The starting design is a minibinder of 73 residues, modelled against a Rieske (2Fe-2S) domain-containing protein from bacteria. Nothing here is measured in a laboratory: structures are computed, and each effect is called from how a structure prediction model scores the interface.

Target sequence: MKSTDQLKNEHEGIKIVFRVLRKMCESLQSNQTIDTGHFEGILEFFEIFVDKCHHGKEEDLLFPAMEQAGIPRQGPIEAMLSEHTTGRGHIKAIRRKFARFQSGDTAVSGALADECEQYILLMLDHIYKENNILYPMGEARFSRETDEKLYQDFDTLETERIGTGKHEAFHQMIDELTQIYLD

Starting binder sequence: MVDEEEKQFYIDKMIGALFKAVPYSASDPELVKELVEILLEMDEVDDEEEFKELYEEFMRLFEEYIKKKLGRR

In silico complex, binder last:
Amino acid sequence: MKSTDQLKNEHEGIKIVFRVLRKMCESLQSNQTIDTGHFEGILEFFEIFVDKCHHGKEEDLLFPAMEQAGIPRQGPIEAMLSEHTTGRGHIKAIRRKFARFQSGDTAVSGALADECEQYILLMLDHIYKENNILYPMGEARFSRETDEKLYQDFDTLETERIGTGKHEAFHQMIDELTQIYLD
Amino acid sequence: MVDEEEKQFYIDKMIGALFKAVPYSASDPELVKELVEILLEMDEVDDEEEFKELYEEFMRLFEEYIKKKLGRR
Repeated sequence: MKSTDQLKNEHEGIKIVFRVLRKMCESLQSNQTIDTGHFEGILEFFEIFVDKCHHGKEEDLLFPAMEQAGIPRQGPIEAMLSEHTTGRGHIKAIRRKFARFQSGDTAVSGALADECEQYILLMLDHIYKENNILYPMGEARFSRETDEKLYQDFDTLETERIGTGKHEAFHQMIDELTQIYLD
Repeated sequence: MVDEEEKQFYIDKMIGALFKAVPYSASDPELVKELVEILLEMDEVDDEEEFKELYEEFMRLFEEYIKKKLGRR
């Protein structure tokens, strides 16, 4: 379906950024330097692309449509919403530890890397459950009209939450970081 | 005819159990796909005996999945 295919494509980009972040975490754990500009770009990606945009589409549009189609809120949807909240907590903790790192507190490097790894592990399991369990359940229940409306409303939400052109800028960032860190 | 409230109760419980049992790194993707397909069939079925057969098949495969996951750790 158009709606869930868009979100699955976004998951692929998110997983690439996790691979880049893990490379930077290896450097942090070895007390090596990192490119703080690249790290800041990754944090903006988590705060804006992942949380405000991607999770916003799910929380405000997709999950309500799944509930209306008969998927229970108190089971799988509540579990996903809880994991979104936990992920936001990790993003905030990463932001705080990164600020300490930038101010010269190199003793935080290990804790910063550990927080990043906790976020990555949470999100990889989260993405797996969405792609392989929750999204198929929704796709089986959605009409073509529901899918088309979700797809159109996702575009509106992107414009309202992150502005025109920001989604493309994040894709360009992913491509650049891939060439630098992942070859 | 399966009661829609009872049907939804069982499906909800089975989805929740599957969610708690599927870690990213230890998943058996083919078995997970099979379990999800059974859930999708159960959602479409009106016949009480057919629904019960699918439930029993899901539980059999799910218990096998749990044993495999725990026994391999």

The binder lays two helices and the loop between them against a largely helical face of the target. From helix 1, Asp12 rests on the target's Pro72, Ile15 on Pro76 and Met137, Leu18 on Ile133, and Phe19 on Pro76, Ala79, Met80, Lys129 and Ile133. In the loop, Val22 meets the target's Tyr128. Tyr24 lies against Leu124, Asp125 and Tyr128, and its backbone hydrogen-bonds to Asp125. Ser27 packs against Tyr128 and hydrogen-bonds to it. From helix 2, Val32 and Val36 reach Ile133, Leu40 reaches Met137 and Ala140, and Asp43 forms a salt bridge with Arg141.

Each round makes one or more substitutions in the template, meaning the best design so far. The starting design is the first template.

Q: Phe19→Tyr changes a helix 1 residue that sits among the target's Pro76, Ala79, Met80, Lys129 and Ile133. Label the variant as gain, loss or neutral with respect to predicted binding.

A: Loss. The template stays as it is. The model does not settle on a position for Tyr19, so its contacts can't be read. A likely reason is that tyrosine brings a polar hydroxyl to a mostly nonpolar patch.

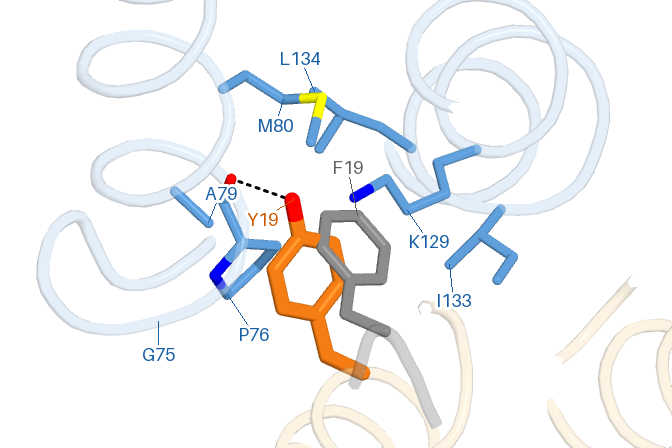
Phe19→Tyr in close-up, with the old side chain gray, the new one orange and target residues, including Pro76, Met80 and Ile133, blue. Throughout, dashed lines are the polar contacts of just the one model drawn; the discussion ignores those that don't recur across predictions.

Q: Asp12→Ile and Tyr24→His come together. Asp12 lies on the target's Pro72; Tyr24 packs on Leu124, Asp125 and Tyr128, with a backbone hydrogen bond to Asp125. True or false: with both substitutions, the binder is predicted to bind the target less well than the template.

A: False; it is expected to bind about as well, and the template is kept. Ile12 still rests on Pro72, while His24 only grazes Leu121 and Asp125 and the backbone hydrogen bond is gone. Elsewhere, Gln8 gains a hydrogen bond to the target's Arg141, Ala26 meets Tyr128 and Leu40 meets Pro136, but Ser27 stops packing on Tyr128 and Val32 leaves Ile133. Gains and losses may simply cancel; the pair can't be separated.

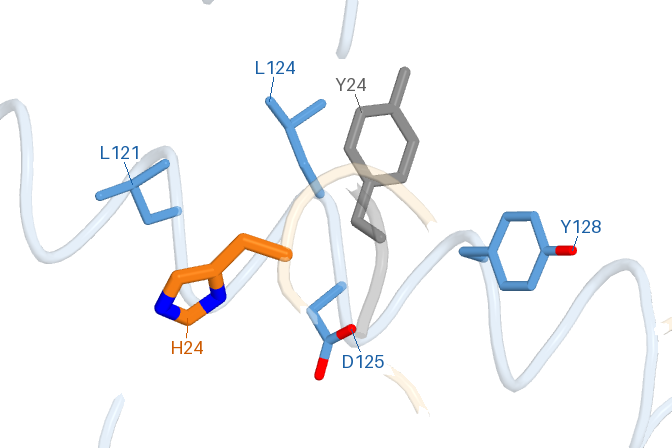
Tyr24→His in close-up, with the target's Leu121, Leu124, Asp125 and Tyr128.

Q: Ile11→Val and Asp12→Gly are neighbors on helix 1. Ile11 has no steady contact with the target, and Asp12 packs on Pro72. Where does the double variant land relative to the template in predicted binding?

A: Above it, so this design becomes the template. Val11 lightly touches the target's Met137, and Gly12 makes only slight contact with Pro72 and Pro76. Val22 now reaches Lys129 and Leu39 reaches Met137, though Tyr24 lets go of Leu124 and Asp125, backbone hydrogen bond included. Removing a charge from beside a nonpolar proline may help, but the round doesn't show which substitution matters.

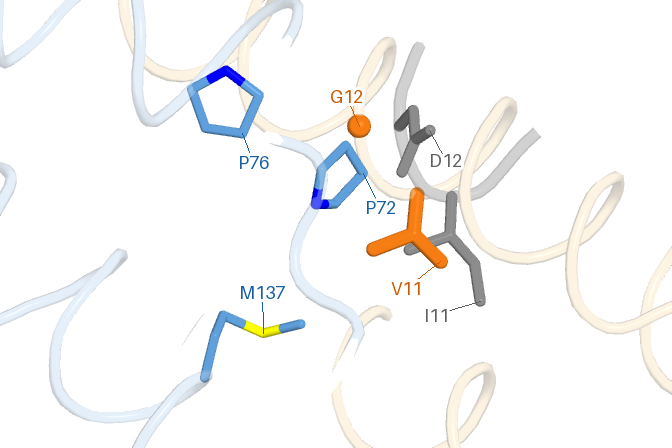
Asp12→Gly and Ile11→Val in close-up, with the target's Pro72, Pro76 and Met137.

Q: Hey, Phe19→Met: good idea or bad idea for predicted binding? In the template, Phe19 packs on the target's Pro76, Ala79, Met80, Lys129 and Ile133.

A: Good idea; predicted affinity rises, and Met19 enters the template. It keeps Pro76, Met80, Lys129 and Ile133, gives up Ala79 and adds Leu134. Tyr24 is back on Leu124 and Asp125, with its backbone hydrogen bond, while Val22 leaves Lys129. Methionine is nonpolar, as this patch seems to prefer, but so is phenylalanine, so the contacts only partly explain the gain.

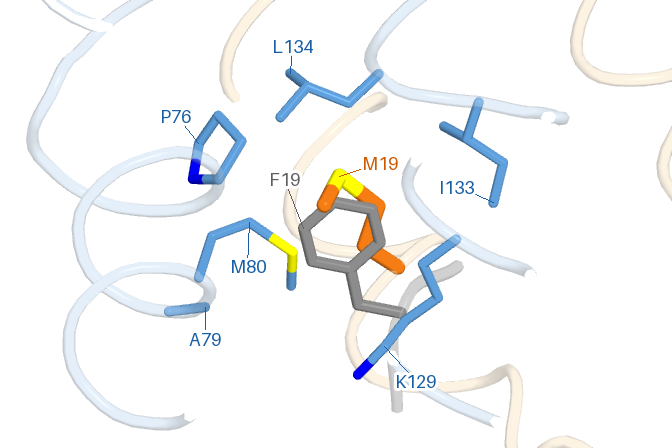
Phe19→Met in close-up, with target residues including Pro76, Ala79, Met80, Ile133 and Leu134.

Q: How is the predicted favorability of binding affected by Ile15→Val, on helix 1, where Ile15 packs on the target's Pro76 and Met137?

A: It goes down, and Ile15 stays in the template. Val15 still packs on both Pro76 and Met137, so the contacts don't explain the drop.

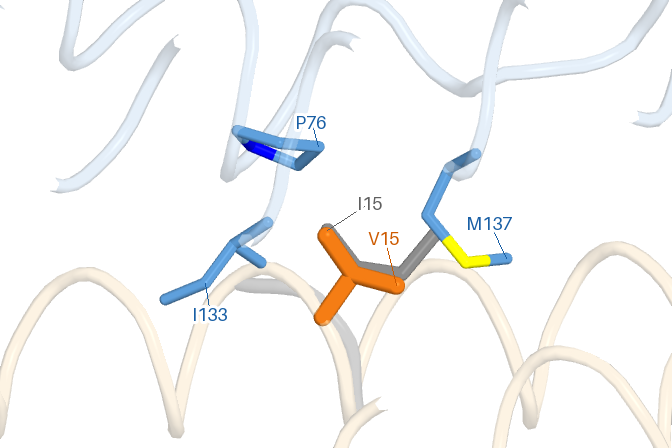
Ile15→Val in close-up, with the target's Pro76, Ile133 and Met137.

Q: Met19→Trp, Leu39→Glu and Leu40→Thr arrive together. Met19 packs on the target's Pro76, Met80, Lys129, Ile133 and Leu134; Leu39 and Leu40, on helix 2, both pack on Met137. How does the triple variant look for predicted binding?

A: Very poor; binding is predicted to deteriorate sharply, and the template is unchanged. None of the three new side chains is placed reliably. Putting a charged and a polar residue where two leucines met Met137 probably hurts, but tryptophan may be at fault too, and the round can't divide the blame.

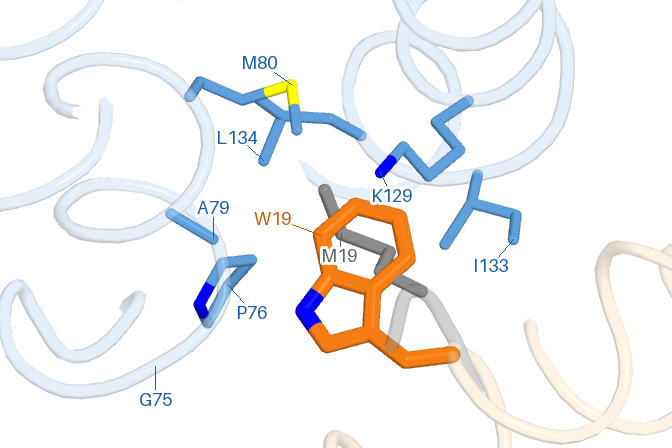
Met19→Trp in close-up, with target residues including Pro76, Ala79, Met80, Lys129 and Ile133.

Q: Val36→Leu is on helix 2, where Val36 packs on the target's Ile133. Label the variant as gain, loss or neutral for predicted binding.

A: Loss, and a large one; Val36 remains in the template. Leu36 contacts Pro136 and Met137 instead of Ile133, and nearby Val32 loses Ile133 as well. Ala26 picks up Tyr128, evidently without making up for it. The larger side chain may not fit where valine does.

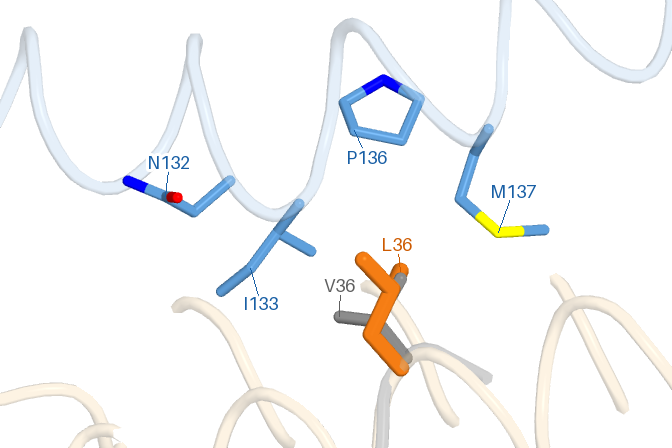
Val36→Leu in close-up, with the target's Asn132, Ile133, Pro136 and Met137.

Q: Asp43→Leu removes the helix 2 residue that forms a salt bridge with the target's Arg141. True or false: the variant is predicted to bind less well than the template.

A: False; it is predicted to bind far better, and it becomes the template. Leu43 packs on Pro72 and on Arg141 itself. Gln8 now packs on Pro72 and its side chain hydrogen-bonds to the backbone of Gly70, and Ile15 also reaches Pro72, while Leu39 leaves Met137. Nonpolar contact here may be worth more than the charge pair it replaces.

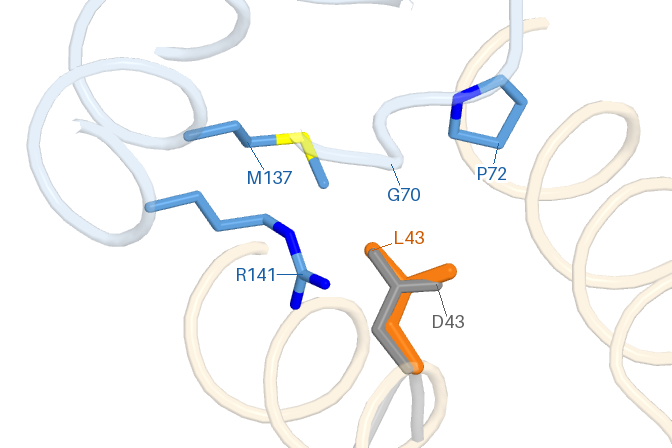
Asp43→Leu in close-up, the old binder laid onto the new pose, with the target's Gly70, Pro72, Met137 and Arg141.

Q: Ile15→Thr, Ala26→Arg and Leu40→Ile are combined. Ile15 packs on the target's Pro72, Pro76 and Met137; Ala26, in the loop, has no steady contact; Leu40 packs on Met137, Ala140 and Arg141. Where does the variant land relative to the template in predicted binding?

A: Above it, so all three substitutions are carried forward. Thr15 keeps Pro76 and Met137, Arg26 has no steady contact, and Ile40 keeps Met137 and Ala140. Val22 regains Lys129 and Leu39 regains Met137, whereas Tyr24 stops packing on Leu124 and Asp125 and Leu43 leaves Pro72. This mixed picture doesn't explain the gain or say which substitution earns it.

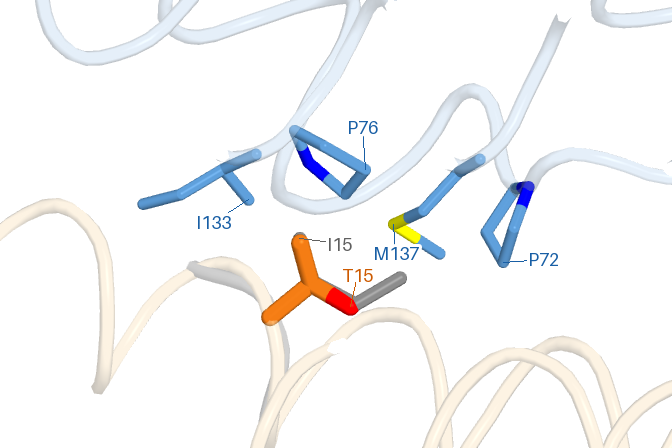
Ile15→Thr in close-up, with the target's Pro72, Pro76, Ile133 and Met137.

Q: Hey, Gln8→Leu with Arg73→Gln: good idea or bad idea for predicted binding? Gln8, on helix 1, packs on the target's Pro72 and hydrogen-bonds through its side chain to the backbone of Gly70. The binder's Arg73, at the chain's end, has no steady contact.

A: Neither, really; predicted binding holds about steady, and the template stays. Leu8 keeps Pro72 but loses the hydrogen bond, and Gln73 touches nothing steadily. Arg26 gains a hydrogen bond to the backbone of Leu124. Leucine's nonpolar fit against proline may offset the lost hydrogen bond.

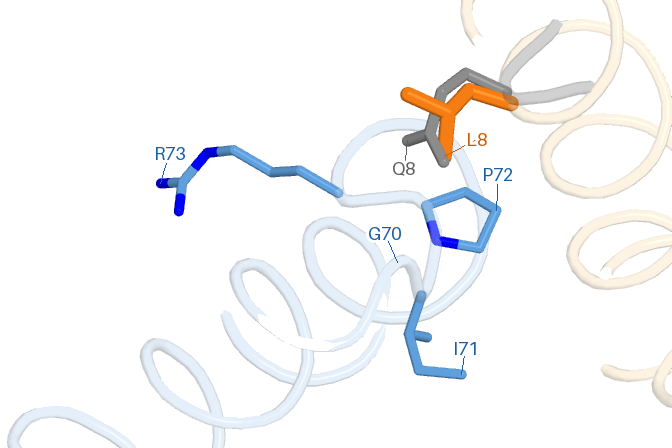
Gln8→Leu in close-up, with the target's Gly70, Ile71, Pro72 and Arg73.

Q: How is the predicted favorability of binding affected by Met19→Phe together with Arg72→Ala? Met19 packs on the target's Pro76, Met80, Lys129 and Ile133; the binder's Arg72 has no steady contact.

A: It is about unaffected, and the template is kept. Phe19 holds the same neighbors and adds Ala79, while Ala72 makes no steady contact. Both side chains at position 19 are nonpolar, which may be why either serves in this template.

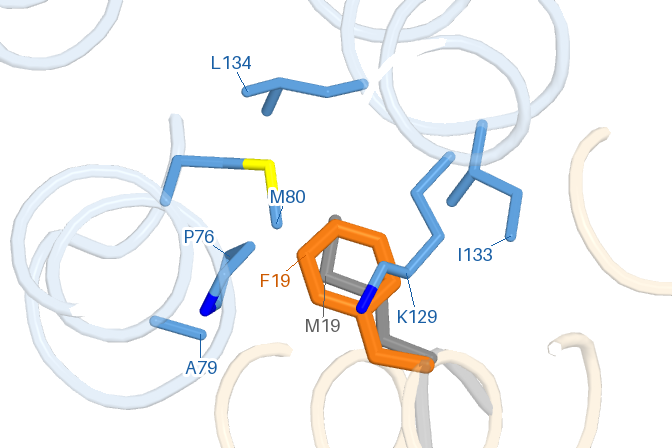
Met19→Phe in close-up, with target residues including Pro76, Ala79, Met80, Lys129 and Ile133.

Q: Pro23→Ser and Pro29→Asp are made together. Pro23, in the loop, packs on the target's Asp125; Pro29, on helix 2, has no steady contact. How does the pair look for predicted binding?

A: Promising: binding is predicted to improve, and the pair joins the template. Ser23 only brushes Asp125, but Asp29 packs on Tyr128 and hydrogen-bonds to it. Val22 also reaches Ile133, Tyr24 regains Leu124, and Ser27 packs on Tyr128. The new polar contact with Tyr128 is a plausible contributor, though the two substitutions are not tested apart.

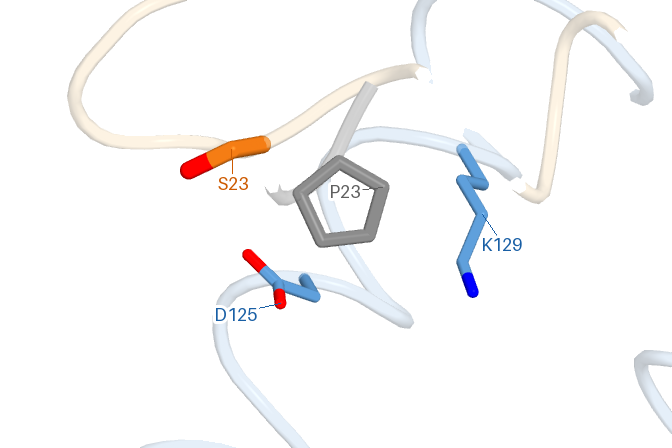
Pro23→Ser in close-up, with the target's Asp125 and Lys129.

Q: Leu18→Phe is on helix 1, where Leu18 packs on the target's Ile133. Label the variant as gain, loss or neutral for predicted binding.

A: Neutral, near enough, so Leu18 stays. Phe18 also packs on Ile133, while neighboring Met19 loses Met80. One nonpolar side chain seems to stand in for another here.

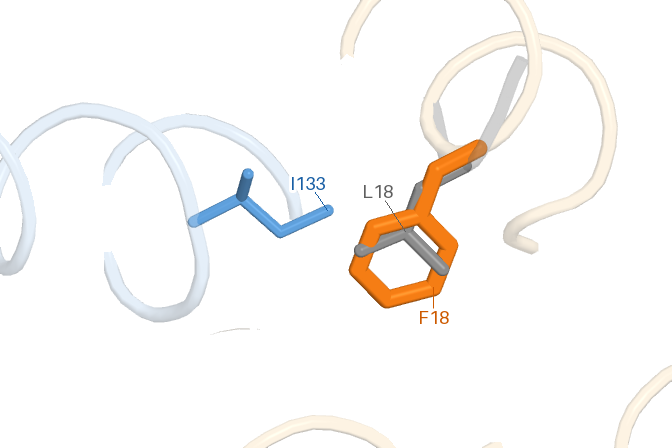
Leu18→Phe in close-up, with the target's Ile133.

Q: Thr15→Glu puts a charge on helix 1, where Thr15 packs on the target's Pro76 and Met137. True or false: the variant is predicted to bind less well than the template.

A: True, and by a wide margin; Thr15 stays. Glu15 still packs on Pro76 and Met137 and even forms a salt bridge with Arg141. Gln8, however, swaps its hydrogen bond to the Gly70 backbone for one to Arg141 and leaves Pro72, as does Val11; Val32 gains Ile133. Crowding a charge against nonpolar neighbors probably costs more than the salt bridge returns.

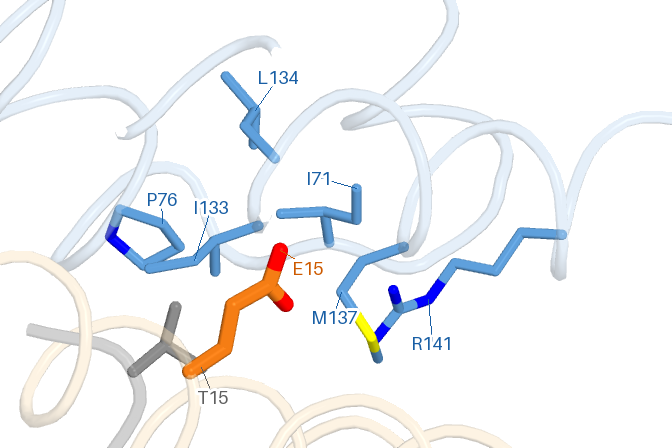
Thr15→Glu in close-up, with target residues including Pro76, Ile133, Met137 and Arg141.

Q: Gln8→Leu is now made alone, in a template where Gln8 packs on the target's Pro72 and its side chain hydrogen-bonds to the Gly70 backbone. Where does it land in predicted binding?

A: On par, more or less, so Gln8 stays. Leu8 again keeps Pro72 and gives up the hydrogen bond, and the same trade-off may apply.

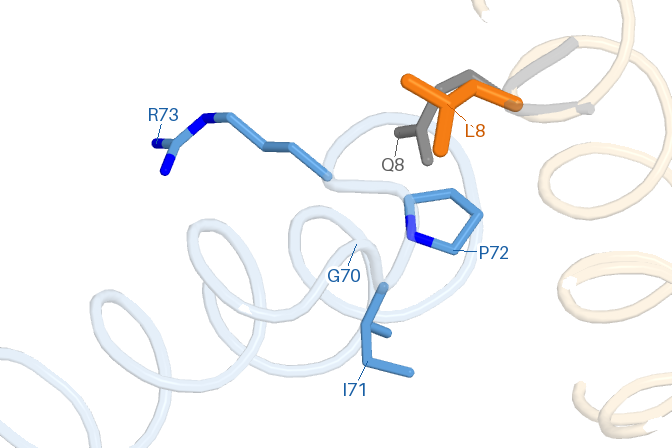
Gln8→Leu in close-up, with the target's Gly70, Ile71, Pro72 and Arg73.

Q: Which design ends up as the best overall?

A: The one carrying Pro23→Ser and Pro29→Asp on top of Ile11→Val, Asp12→Gly, Ile15→Thr, Phe19→Met, Ala26→Arg, Leu40→Ile and Asp43→Leu. It is predicted to bind far better than the starting design, with a confidently modelled interface.

Final binder sequence: MVDEEEKQFYVGKMTGALMKAVSYSRSDDELVKELVEILIEMLEVDDEEEFKELYEEFMRLFEEYIKKKLGRR

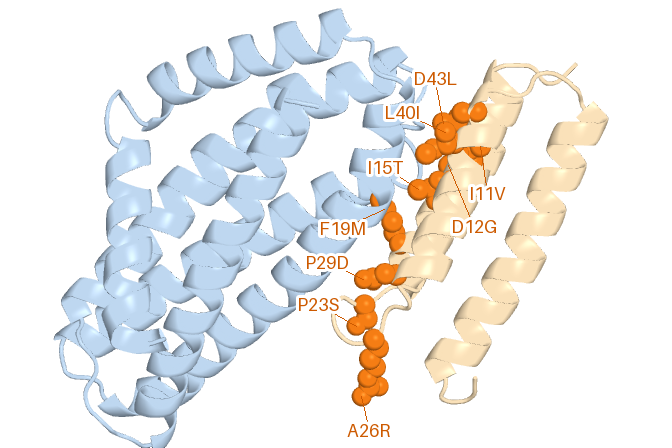
The whole final complex, target pale blue and binder pale orange, with the side chains that differ from the start as orange spheres.

Q: What does this target want from a binder?

A: The predictions favor a nonpolar core with polar contacts at its edges. Position 19 carries much of it, against the target's Pro76, Met80, Lys129 and Ile133: methionine or phenylalanine suits, tyrosine does not, and tryptophan is doubtful, having failed only in company. Position 18 accepts leucine or phenylalanine against Ile133, while position 36 favors valine over the larger leucine. Position 43 favors leucine beside Arg141, despite the salt bridge aspartate can make there. At position 15, facing Pro76 and Met137, glutamate is strongly disfavored and valine falls short of isoleucine; threonine appears in a better design, but only alongside other changes. Positions 39 and 40 probably want nonpolar side chains near Met137, though they are never tested alone. At position 8, glutamine and leucine serve about equally beside Pro72. In the loop and at the start of helix 2, Tyr24's contacts with Leu124, Asp125 and Tyr128 and Asp29's hydrogen bond to Tyr128 look worth keeping, with less certainty. Above all, avoid placing a charge against the Pro76 and Met137 surface, even when a salt bridge is within reach.